Refining an antibody Fv against archaeal transcription factor E

The target was the HTH TFE/IIEalpha-type domain of transcription factor E from Methanobrevibacter smithii. The site lay mainly along one helix and the neighbouring strands, where a patch of aromatic side chains is bordered by charged ones.

Target sequence: DDPLVKSLLTNVVEDESNLPIVQALIDGVETDEAIAEKTEIKLNIVRKILYKLYDMGLATYKRSKDPETQWFTYSWKFEEQEVI

Starting Fv: VH: QVQLQQSGPRLVRPSQTLSLTCAISGDSISSSFSLWSWIRQSPSRGLEWLGRTDPNLGGGNKYAVSVESRITVNPDTSRNQFTLQLNSVTPEDTALYYCARIPAGFPPVGNFDYWGQGTLVTVSS VL: QSALTQPASVSGSPGQSITISCTGTSSSDIGGKAVHWYQQHPDKAPKVLLYEDDSRSSGVSSRFSGSKSGNTASLTISGLQAEDQADYHCQSRAFNQVAVFGGGTKLTVL

Folding the sequences together gives this model.
Amino acid sequence: DDPLVKSLLTNVVEDESNLPIVQALIDGVETDEAIAEKTEIKLNIVRKILYKLYDMGLATYKRSKDPETQWFTYSWKFEEQEVI
Amino acid sequence: QVQLQQSGPRLVRPSQTLSLTCAISGDSISSSFSLWSWIRQSPSRGLEWLGRTDPNLGGGNKYAVSVESRITVNPDTSRNQFTLQLNSVTPEDTALYYCARIPAGFPPVGNFDYWGQGTLVTVSS
Amino acid sequence: QSALTQPASVSGSPGQSITISCTGTSSSDIGGKAVHWYQQHPDKAPKVLLYEDDSRSSGVSSRFSGSKSGNTASLTISGLQAEDQADYHCQSRAFNQVAVFGGGTKLTVL
Repeated sequence: DDPLVKSLLTNVVEDESNLPIVQALIDGVETDEAIAEKTEIKLNIVRKILYKLYDMGLATYKRSKDPETQWFTYSWKFEEQEVI
Repeated sequence: QVQLQQSGPRLVRPSQTLSLTCAISGDSISSSFSLWSWIRQSPSRGLEWLGRTDPNLGGGNKYAVSVESRITVNPDTSRNQFTLQLNSVTPEDTALYYCARIPAGFPPVGNFDYWGQGTLVTVSS
Repeated sequence: QSALTQPASVSGSPGQSITISCTGTSSSDIGGKAVHWYQQHPDKAPKVLLYEDDSRSSGVSSRFSGSKSGNTASLTISGLQAEDQADYHCQSRAFNQVAVFGGGTKLTVL
């Protein structure tokens, strides 16, 4: 990845130990729970980082409703083009 | 139930600082994970988000690019309120100013669910 | 210039349905982003009507519905009533901007 992009992302995620969250998102892991499981980073940290990425426009989500349970599911996506 | 009450002067001279206060009842700025914003409205520009403060989530303050060199939004946790300061105003800053809440939640929804009553601020010599 | 494009005005007769559009610009694409709608009567603050494209705020009539396809969100008001006469604003976000608004649409009920 571009060194400027990595430096920017490291600042956003507050620590290099959180960069796996961004990598999981880029790799297509779509949910906060799945990202937490894959990275072994606590869910509340994953959510904090996703919130910061979303606040900067570097991540977005789509909401969908399970027709049987009526619960909403949120799928996250990294917006790589917004960085470039 | 949440209520936002605005106060501040309604006439400001060019080059001075516009200062407004938004007092919160029914929610706590010190312990709520909601975000607190200022928005203005004018006939020529419509609704325009200006900035928000994030006293509890670690996101820091964010400001609209159009005003970021002149704006400060500060929480005042001891008085359960937050303020707007907009420096070096011109007649183009004449508008109806609102404070508003972005409700807490994950994922962040980003809507404004409670609004203050509005303060018409005129910038004129 | 508004970050989101709305028609300046729309009109309809009582009982009819009308649709107000909200389209992203080149700098404010709304595909994949939540869109929210506000109703504003004269001399009143905006009031959230719909959030997250199609979810109604508490107490909002089912006559108000929302949808989004591609880069355009739509607010539909069915069974138009005189009290629906108001300004309507769409809102989303853009890169590094917490909120961006459309220019607003004045609905006139004839």

Everything said here about binding, structures and outcomes alike, was computed rather than measured. Residues are numbered sequentially along each chain, with no antibody numbering scheme. In each round a script mutated the best design so far, called the template.

In the starting model, heavy Phe106, Pro107 and Pro108 of CDR-H3 lay against the target's aromatic patch. Heavy Arg52 and Lys62 engaged target Asp55, CDR-L2 gathered around target Arg63, and CDR-L3 reached target Tyr54 and Glu82.

Round 1 made two mutations in CDR-L1, light G32N and K33Y. The glycine had grazed target Thr60, Tyr61 and Lys62, and the lysine had no consistent partner. The pair ranked worse and was dropped. The Fv could not be placed reliably, so there were no trustworthy contacts to explain the result.

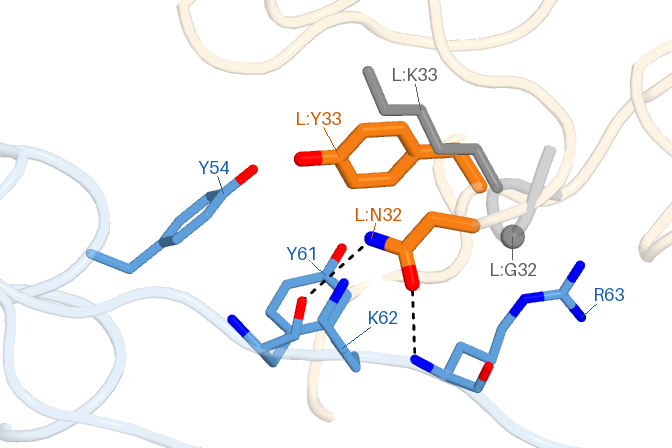
Light G32N and K33Y near target Tyr54, Tyr61, Lys62 and Arg63, with the old binder laid onto the new pose, old side chains gray, new ones orange and target residues blue. Only one of the repeated predictions is pictured each time, with dashes for its possible hydrogen bonds; the text counts only contacts that most of the models share.

Round 2 combined heavy V109W in CDR-H3 with light N96F in CDR-L3. The valine had brushed target Tyr54 and Tyr61, and the asparagine target Met56. This design underperformed in silico and was discarded. Its pose was also uncertain. There may have been too little room for one of the large rings, but neither could be singled out.

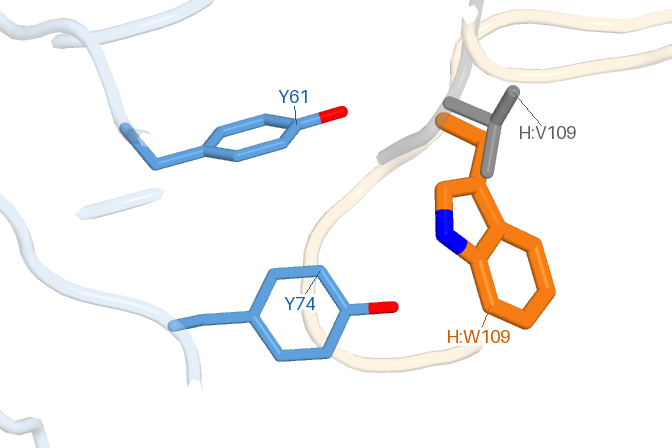
Heavy V109W beside target Tyr61 and Tyr74.

Round 3 tried light F95R in CDR-L3, where the phenylalanine rested against target Glu82. Predicted affinity was essentially unchanged, and the template stayed. The arginine lay against target Gln81 and hydrogen-bonded to the Glu82 backbone. Heavy Arg52 gained a hydrogen bond to target Tyr51 while light Glu52 lost one to target Tyr61, so gains and losses plausibly cancelled.

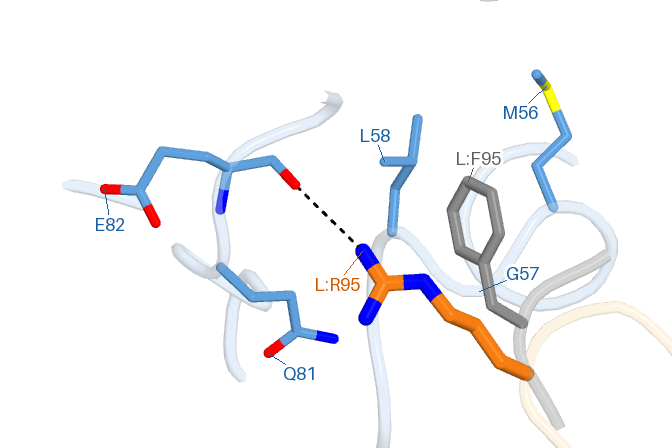
Light F95R with target Gly57, Gln81 and Glu82.

Round 4 paired heavy P107V with light R93V. The proline had sat against target Tyr61, Tyr74 and Trp76, while the CDR-L3 arginine leaned on target Tyr54 and hydrogen-bonded to its backbone. The design ranked about the same and was not adopted. Its pose differed, with heavy Val107 against target Arg47 and Tyr51 and light Val93 making no lasting contact. The tie therefore said little about what either residue contributed in the original pose.

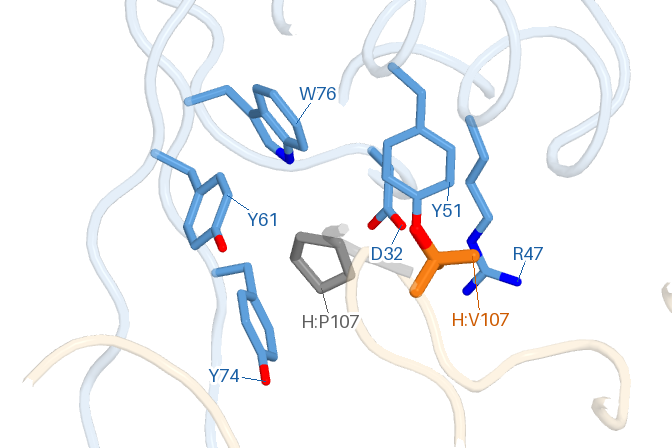
Heavy P107V among target Arg47, Tyr51, Tyr61, Tyr74 and Trp76.

Round 5 introduced heavy G59L in CDR-H2 and light A34P in CDR-L1, both at positions without a regular target contact. The modelled interaction got far stronger, and this became the template. Heavy Leu59 now lay across target Tyr51, Lys52 and Asp55, whereas light Pro34 still had no stable partner. Burying a hydrophobic side chain against the helix was the likeliest explanation, although the proline might have helped by stiffening its loop.

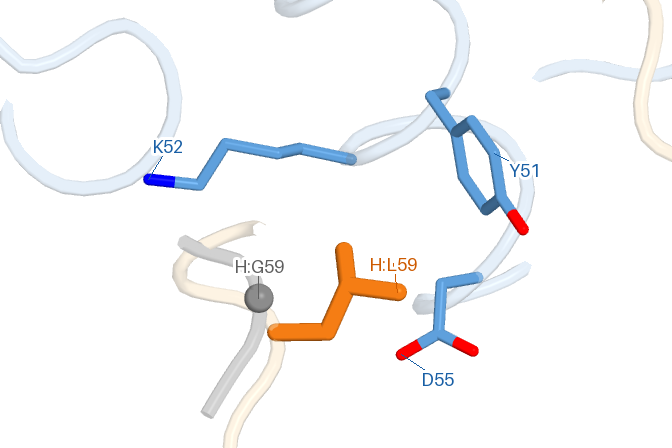
Heavy G59L beside target Tyr51, Lys52 and Asp55.

Round 6 tested heavy P108I. This proline nestled among target Tyr51, Tyr54, Tyr61 and Trp76, and its backbone hydrogen-bonded to Tyr61. The mutation was predicted to destabilize the complex and was rejected. Isoleucine kept only the Tyr51 contact, and heavy Leu57 came away from that same tyrosine. The compact proline ring probably both fitted the aromatic hollow and set the backbone for its hydrogen bond.

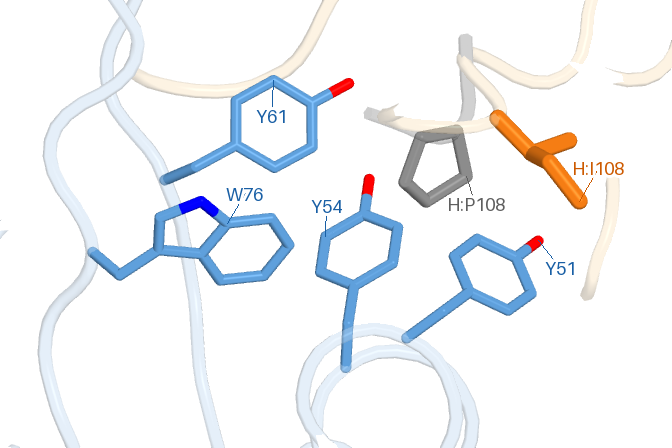
Heavy P108I among target Tyr51, Tyr54, Tyr61 and Trp76.

Round 7 brought together heavy V109T and light K33Y. The valine skimmed target Tyr61, and the lysine remained unengaged. Predicted affinity rose, and both mutations were carried forward. Heavy Thr109 touched the target as lightly as valine had, but light Tyr33 settled against target Tyr54 and Thr60. That added aromatic packing looked like the source of the gain, though the mutations were not tested separately.

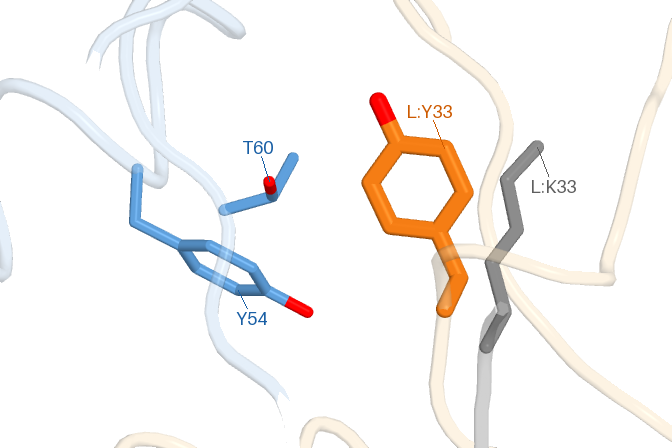
Light K33Y beside target Tyr54 and Thr60.

Round 8 applied the reversions heavy L59G and light P34A. The leucine covered target Tyr51, Lys52 and Asp55, and the proline by now grazed target Tyr54 and Tyr61. The design ranked far worse, leaving the template in place. No dependable pose emerged. As in round 1, light Tyr33 without this pair gave an uncertain complex, suggesting that it needed support from one or both.

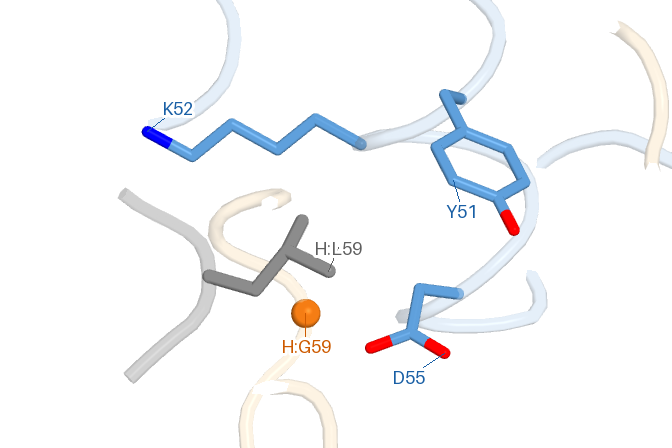
Heavy L59G with target Tyr51, Lys52 and Asp55.

Round 9 returned to light F95R, with the phenylalanine now against target Gly57 and Glu82. The mutant slightly outperformed the template in silico and replaced it. Arginine preserved both contacts and added a salt bridge to target Glu82. That charge pairing had been absent in round 3, which may explain why the same mutation made no difference there.

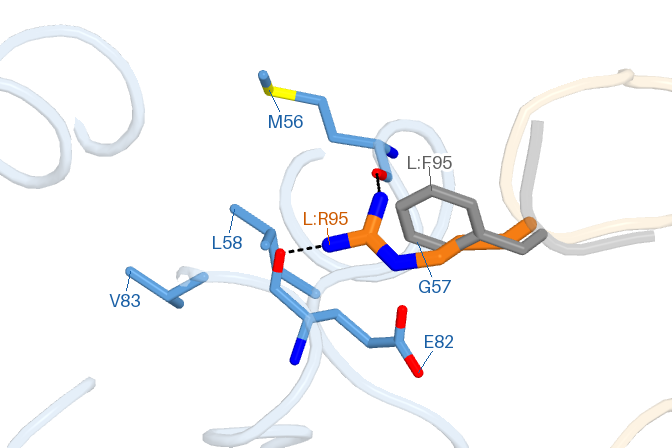
Light F95R near target Met56, Gly57 and Glu82.

Round 10 made light R93I, replacing an arginine that lay on target Tyr54 and hydrogen-bonded to the backbone of Tyr54 and Asp55. The modelled interaction got weaker, so arginine stayed. Isoleucine found no lasting contact, and light Gln97 took up those target residues instead. Light Tyr33 lost its packing on target Tyr54, and light Glu52 lost contacts with target Tyr61 and Arg63. A short, nonpolar side chain presumably could not replace a long donor reaching the carbonyls at the helix end.

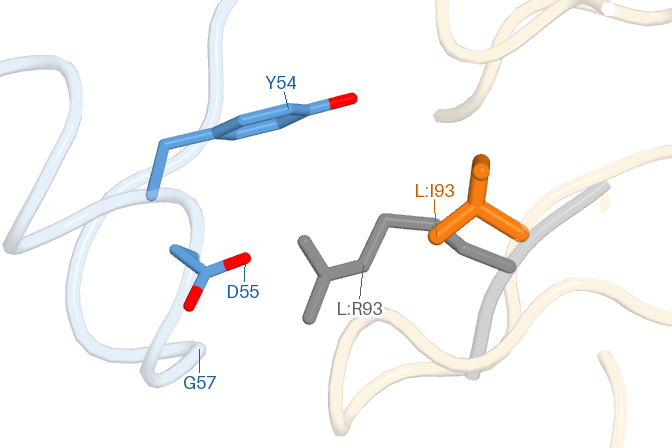
Light R93I near target Tyr54, Asp55 and Gly57.

Round 11 combined heavy L59G with light R95F. The leucine spanned target Tyr51, Lys52 and Asp55, while the arginine touched target Gly57 and paired with Glu82. Predicted affinity fell sharply, and neither mutation was kept. Glycine scarcely reached target Asp55, and heavy Lys62 lost its hydrogen bond to that residue's backbone. Phenylalanine retained the packing but not the salt bridge. Since light Arg95 had brought only a slight gain, losing the leucine probably did most of the damage.

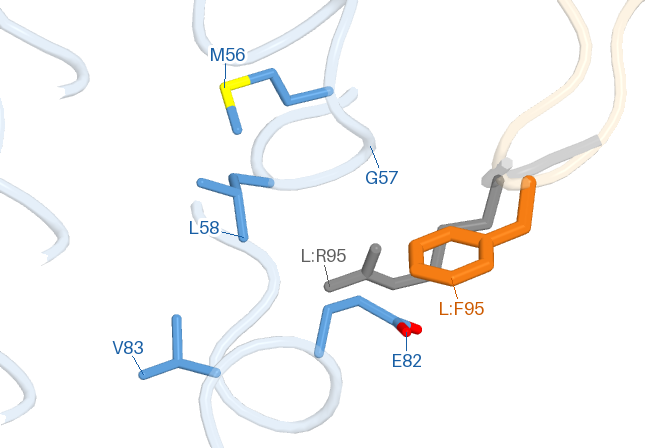
Light R95F beside target Gly57 and Glu82.

Round 12 coupled heavy R52Y in CDR-H2 with light R95F. These arginines formed salt bridges to target Asp55 and Glu82, respectively. The pair was predicted to destabilize the complex greatly and was set aside. Heavy Tyr52 offered target Asp55 a neutral hydrogen bond, and light Phe95 only brushed target Met56 and Glu82. Target Asp55 also lost its packing with heavy Leu59 and its salt bridge with heavy Lys62, though it gained one with light Arg93. Disruption around this aspartate seemed the main cost, but R52Y was never tried alone.

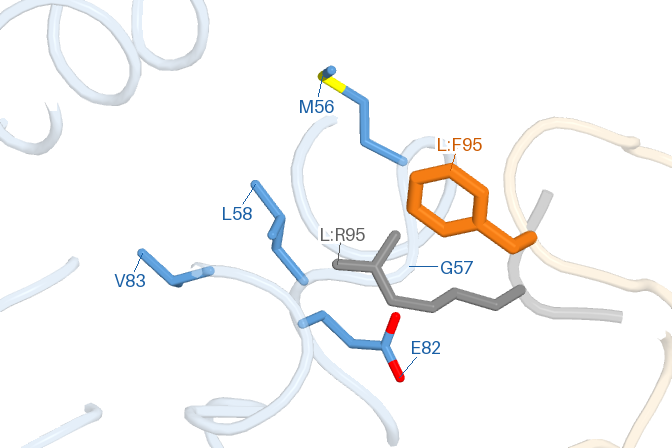
Light R95F with target Met56, Gly57 and Glu82.

Round 13 examined heavy P107Y, at the proline resting on target Tyr61, Tyr74 and Trp76. It ranked worse, and proline was retained. The tyrosine made plenty of contacts, hydrogen-bonding to target Asp32 and meeting Arg47, Tyr51, Tyr74 and Trp76. However, heavy Phe106 lost target Asp32 and Leu50, and heavy Leu57 lost target Tyr51. The larger ring appeared to win its place at its neighbours' expense.

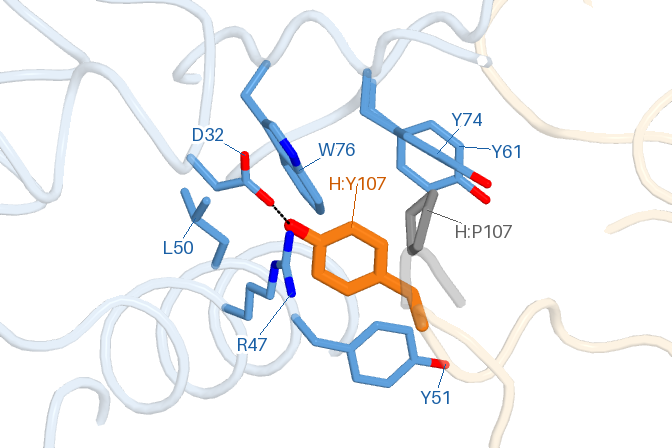
Heavy P107Y among target Asp32, Arg47, Tyr51, Tyr74 and Trp76.

Round 14 tried light R93M, at the arginine bound to target Tyr54 and the adjoining backbone. The mutant underperformed in silico and was not kept. Methionine only grazed target Tyr54, light Gln97 again stepped in, and light Tyr33 and Glu52 lost the same contacts as with isoleucine. Length and flexibility were apparently insufficient without arginine's hydrogen-bonding tip.

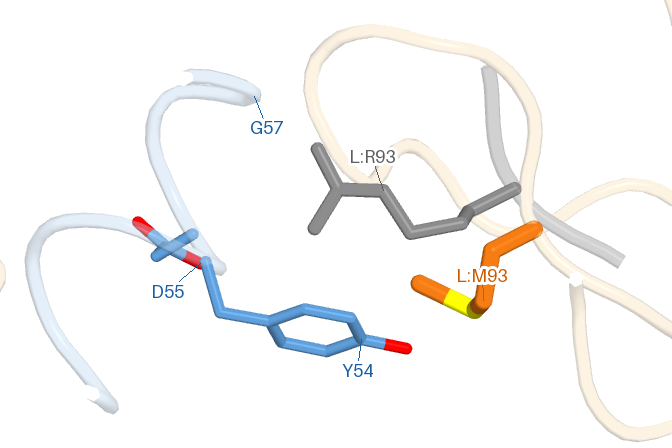
Light R93M near target Tyr54, Asp55 and Gly57.

Round 15 introduced light S57P in CDR-L2 and light V98P in CDR-L3. The serine had no persistent target contact, and the valine just reached target Asp55. The modelled interaction held about level, and the template was unchanged. Each proline remained as peripheral as the residue it replaced, which probably explained the indifference. Elsewhere, light Pro34 gained packing on target Tyr61 while light Glu52 lost contacts with target Tyr61 and Arg63.

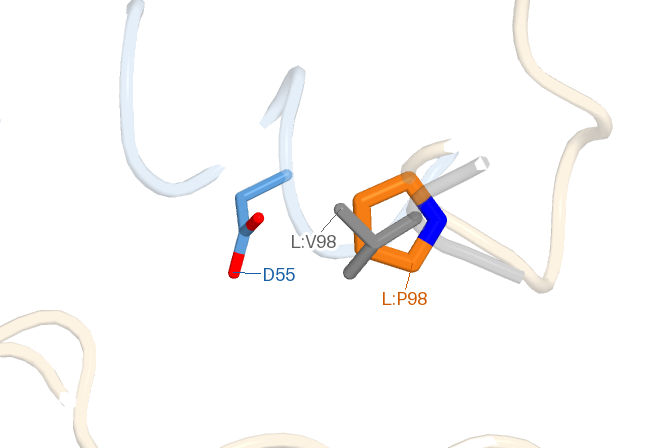
Light V98P beside target Asp55.

Round 16 made heavy L59S alone, at the leucine lying over target Tyr51, Lys52 and Asp55. Predicted affinity fell steeply, and leucine stayed. Serine made only glancing contact with those residues. Hydrogen bonds were also lost between heavy Lys62 and target Asp55, and between heavy Pro108 and target Tyr61. With light Pro34 still present, this isolated the importance of the leucine, whose nonpolar bulk probably steadied the surrounding interface.

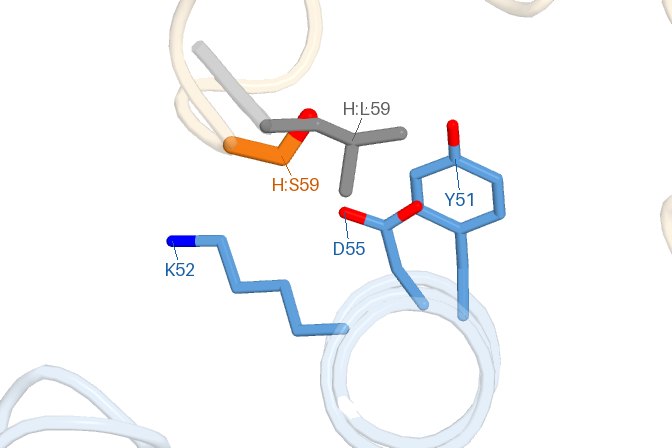
Heavy L59S with target Tyr51, Lys52 and Asp55.

Round 17 tested light G32N, where the glycine lightly touched target Thr60 and Tyr61. The design ranked slightly better and became the template. The asparagine hydrogen-bonded to target Lys62, a plausible source of a small gain. Both mutations from round 1 were now in place, so their earlier failure seemed to depend on the surrounding sequence.

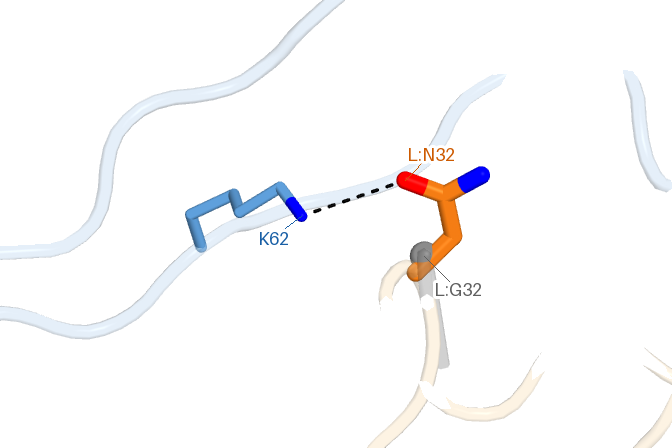
Light G32N beside target Lys62.

That design was the best overall, carrying heavy G59L and V109T with light G32N, K33Y, A34P and F95R. It ranked far better than the starting Fv, and its interface was predicted with confidence.

Final Fv: VH: QVQLQQSGPRLVRPSQTLSLTCAISGDSISSSFSLWSWIRQSPSRGLEWLGRTDPNLGLGNKYAVSVESRITVNPDTSRNQFTLQLNSVTPEDTALYYCARIPAGFPPTGNFDYWGQGTLVTVSS VL: QSALTQPASVSGSPGQSITISCTGTSSSDIGNYPVHWYQQHPDKAPKVLLYEDDSRSSGVSSRFSGSKSGNTASLTISGLQAEDQADYHCQSRARNQVAVFGGGTKLTVL

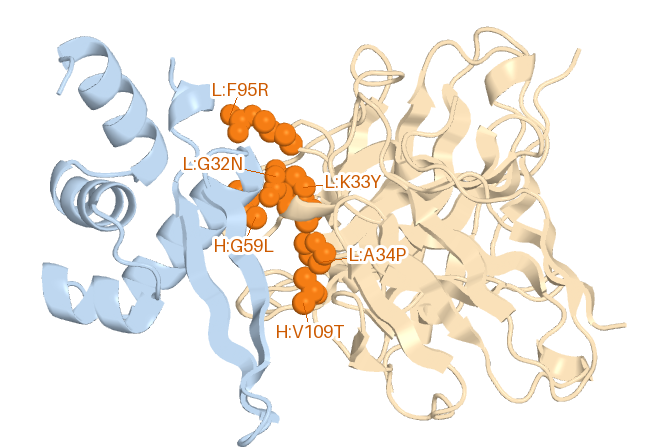
The whole final complex, with the target pale blue, the binder pale orange and side chains that differ from the start as orange spheres.

Against this target, the predictions most clearly favored leucine at heavy 59, covering the helix at target Tyr51, Lys52 and Asp55. Beside it they favored positive charge around target Asp55, supplied by heavy Arg52 and Lys62, though neither was tested alone. The aromatic patch suited compact prolines at heavy 107 and 108, next to the unvaried heavy Phe106. On the light chain, the models preferred Arg93 against target Tyr54, although its backbone hydrogen bonds were absent from the final model. Light Tyr33 probably added useful packing, while light Arg95 facing target Glu82 and light Asn32 facing target Lys62 brought small predicted gains. The polar CDR-L2 contacts with target Arg63 were present at both start and finish, but those residues were never mutated.

The predictions argued against small residues at heavy 59, tyrosine at heavy 107, isoleucine at heavy 108, nonpolar replacements at light 93 in this pose and, less certainly, losing the charge at heavy 52. They also favored revisiting peripheral mutations once the helix was well covered, since some helped only in that setting.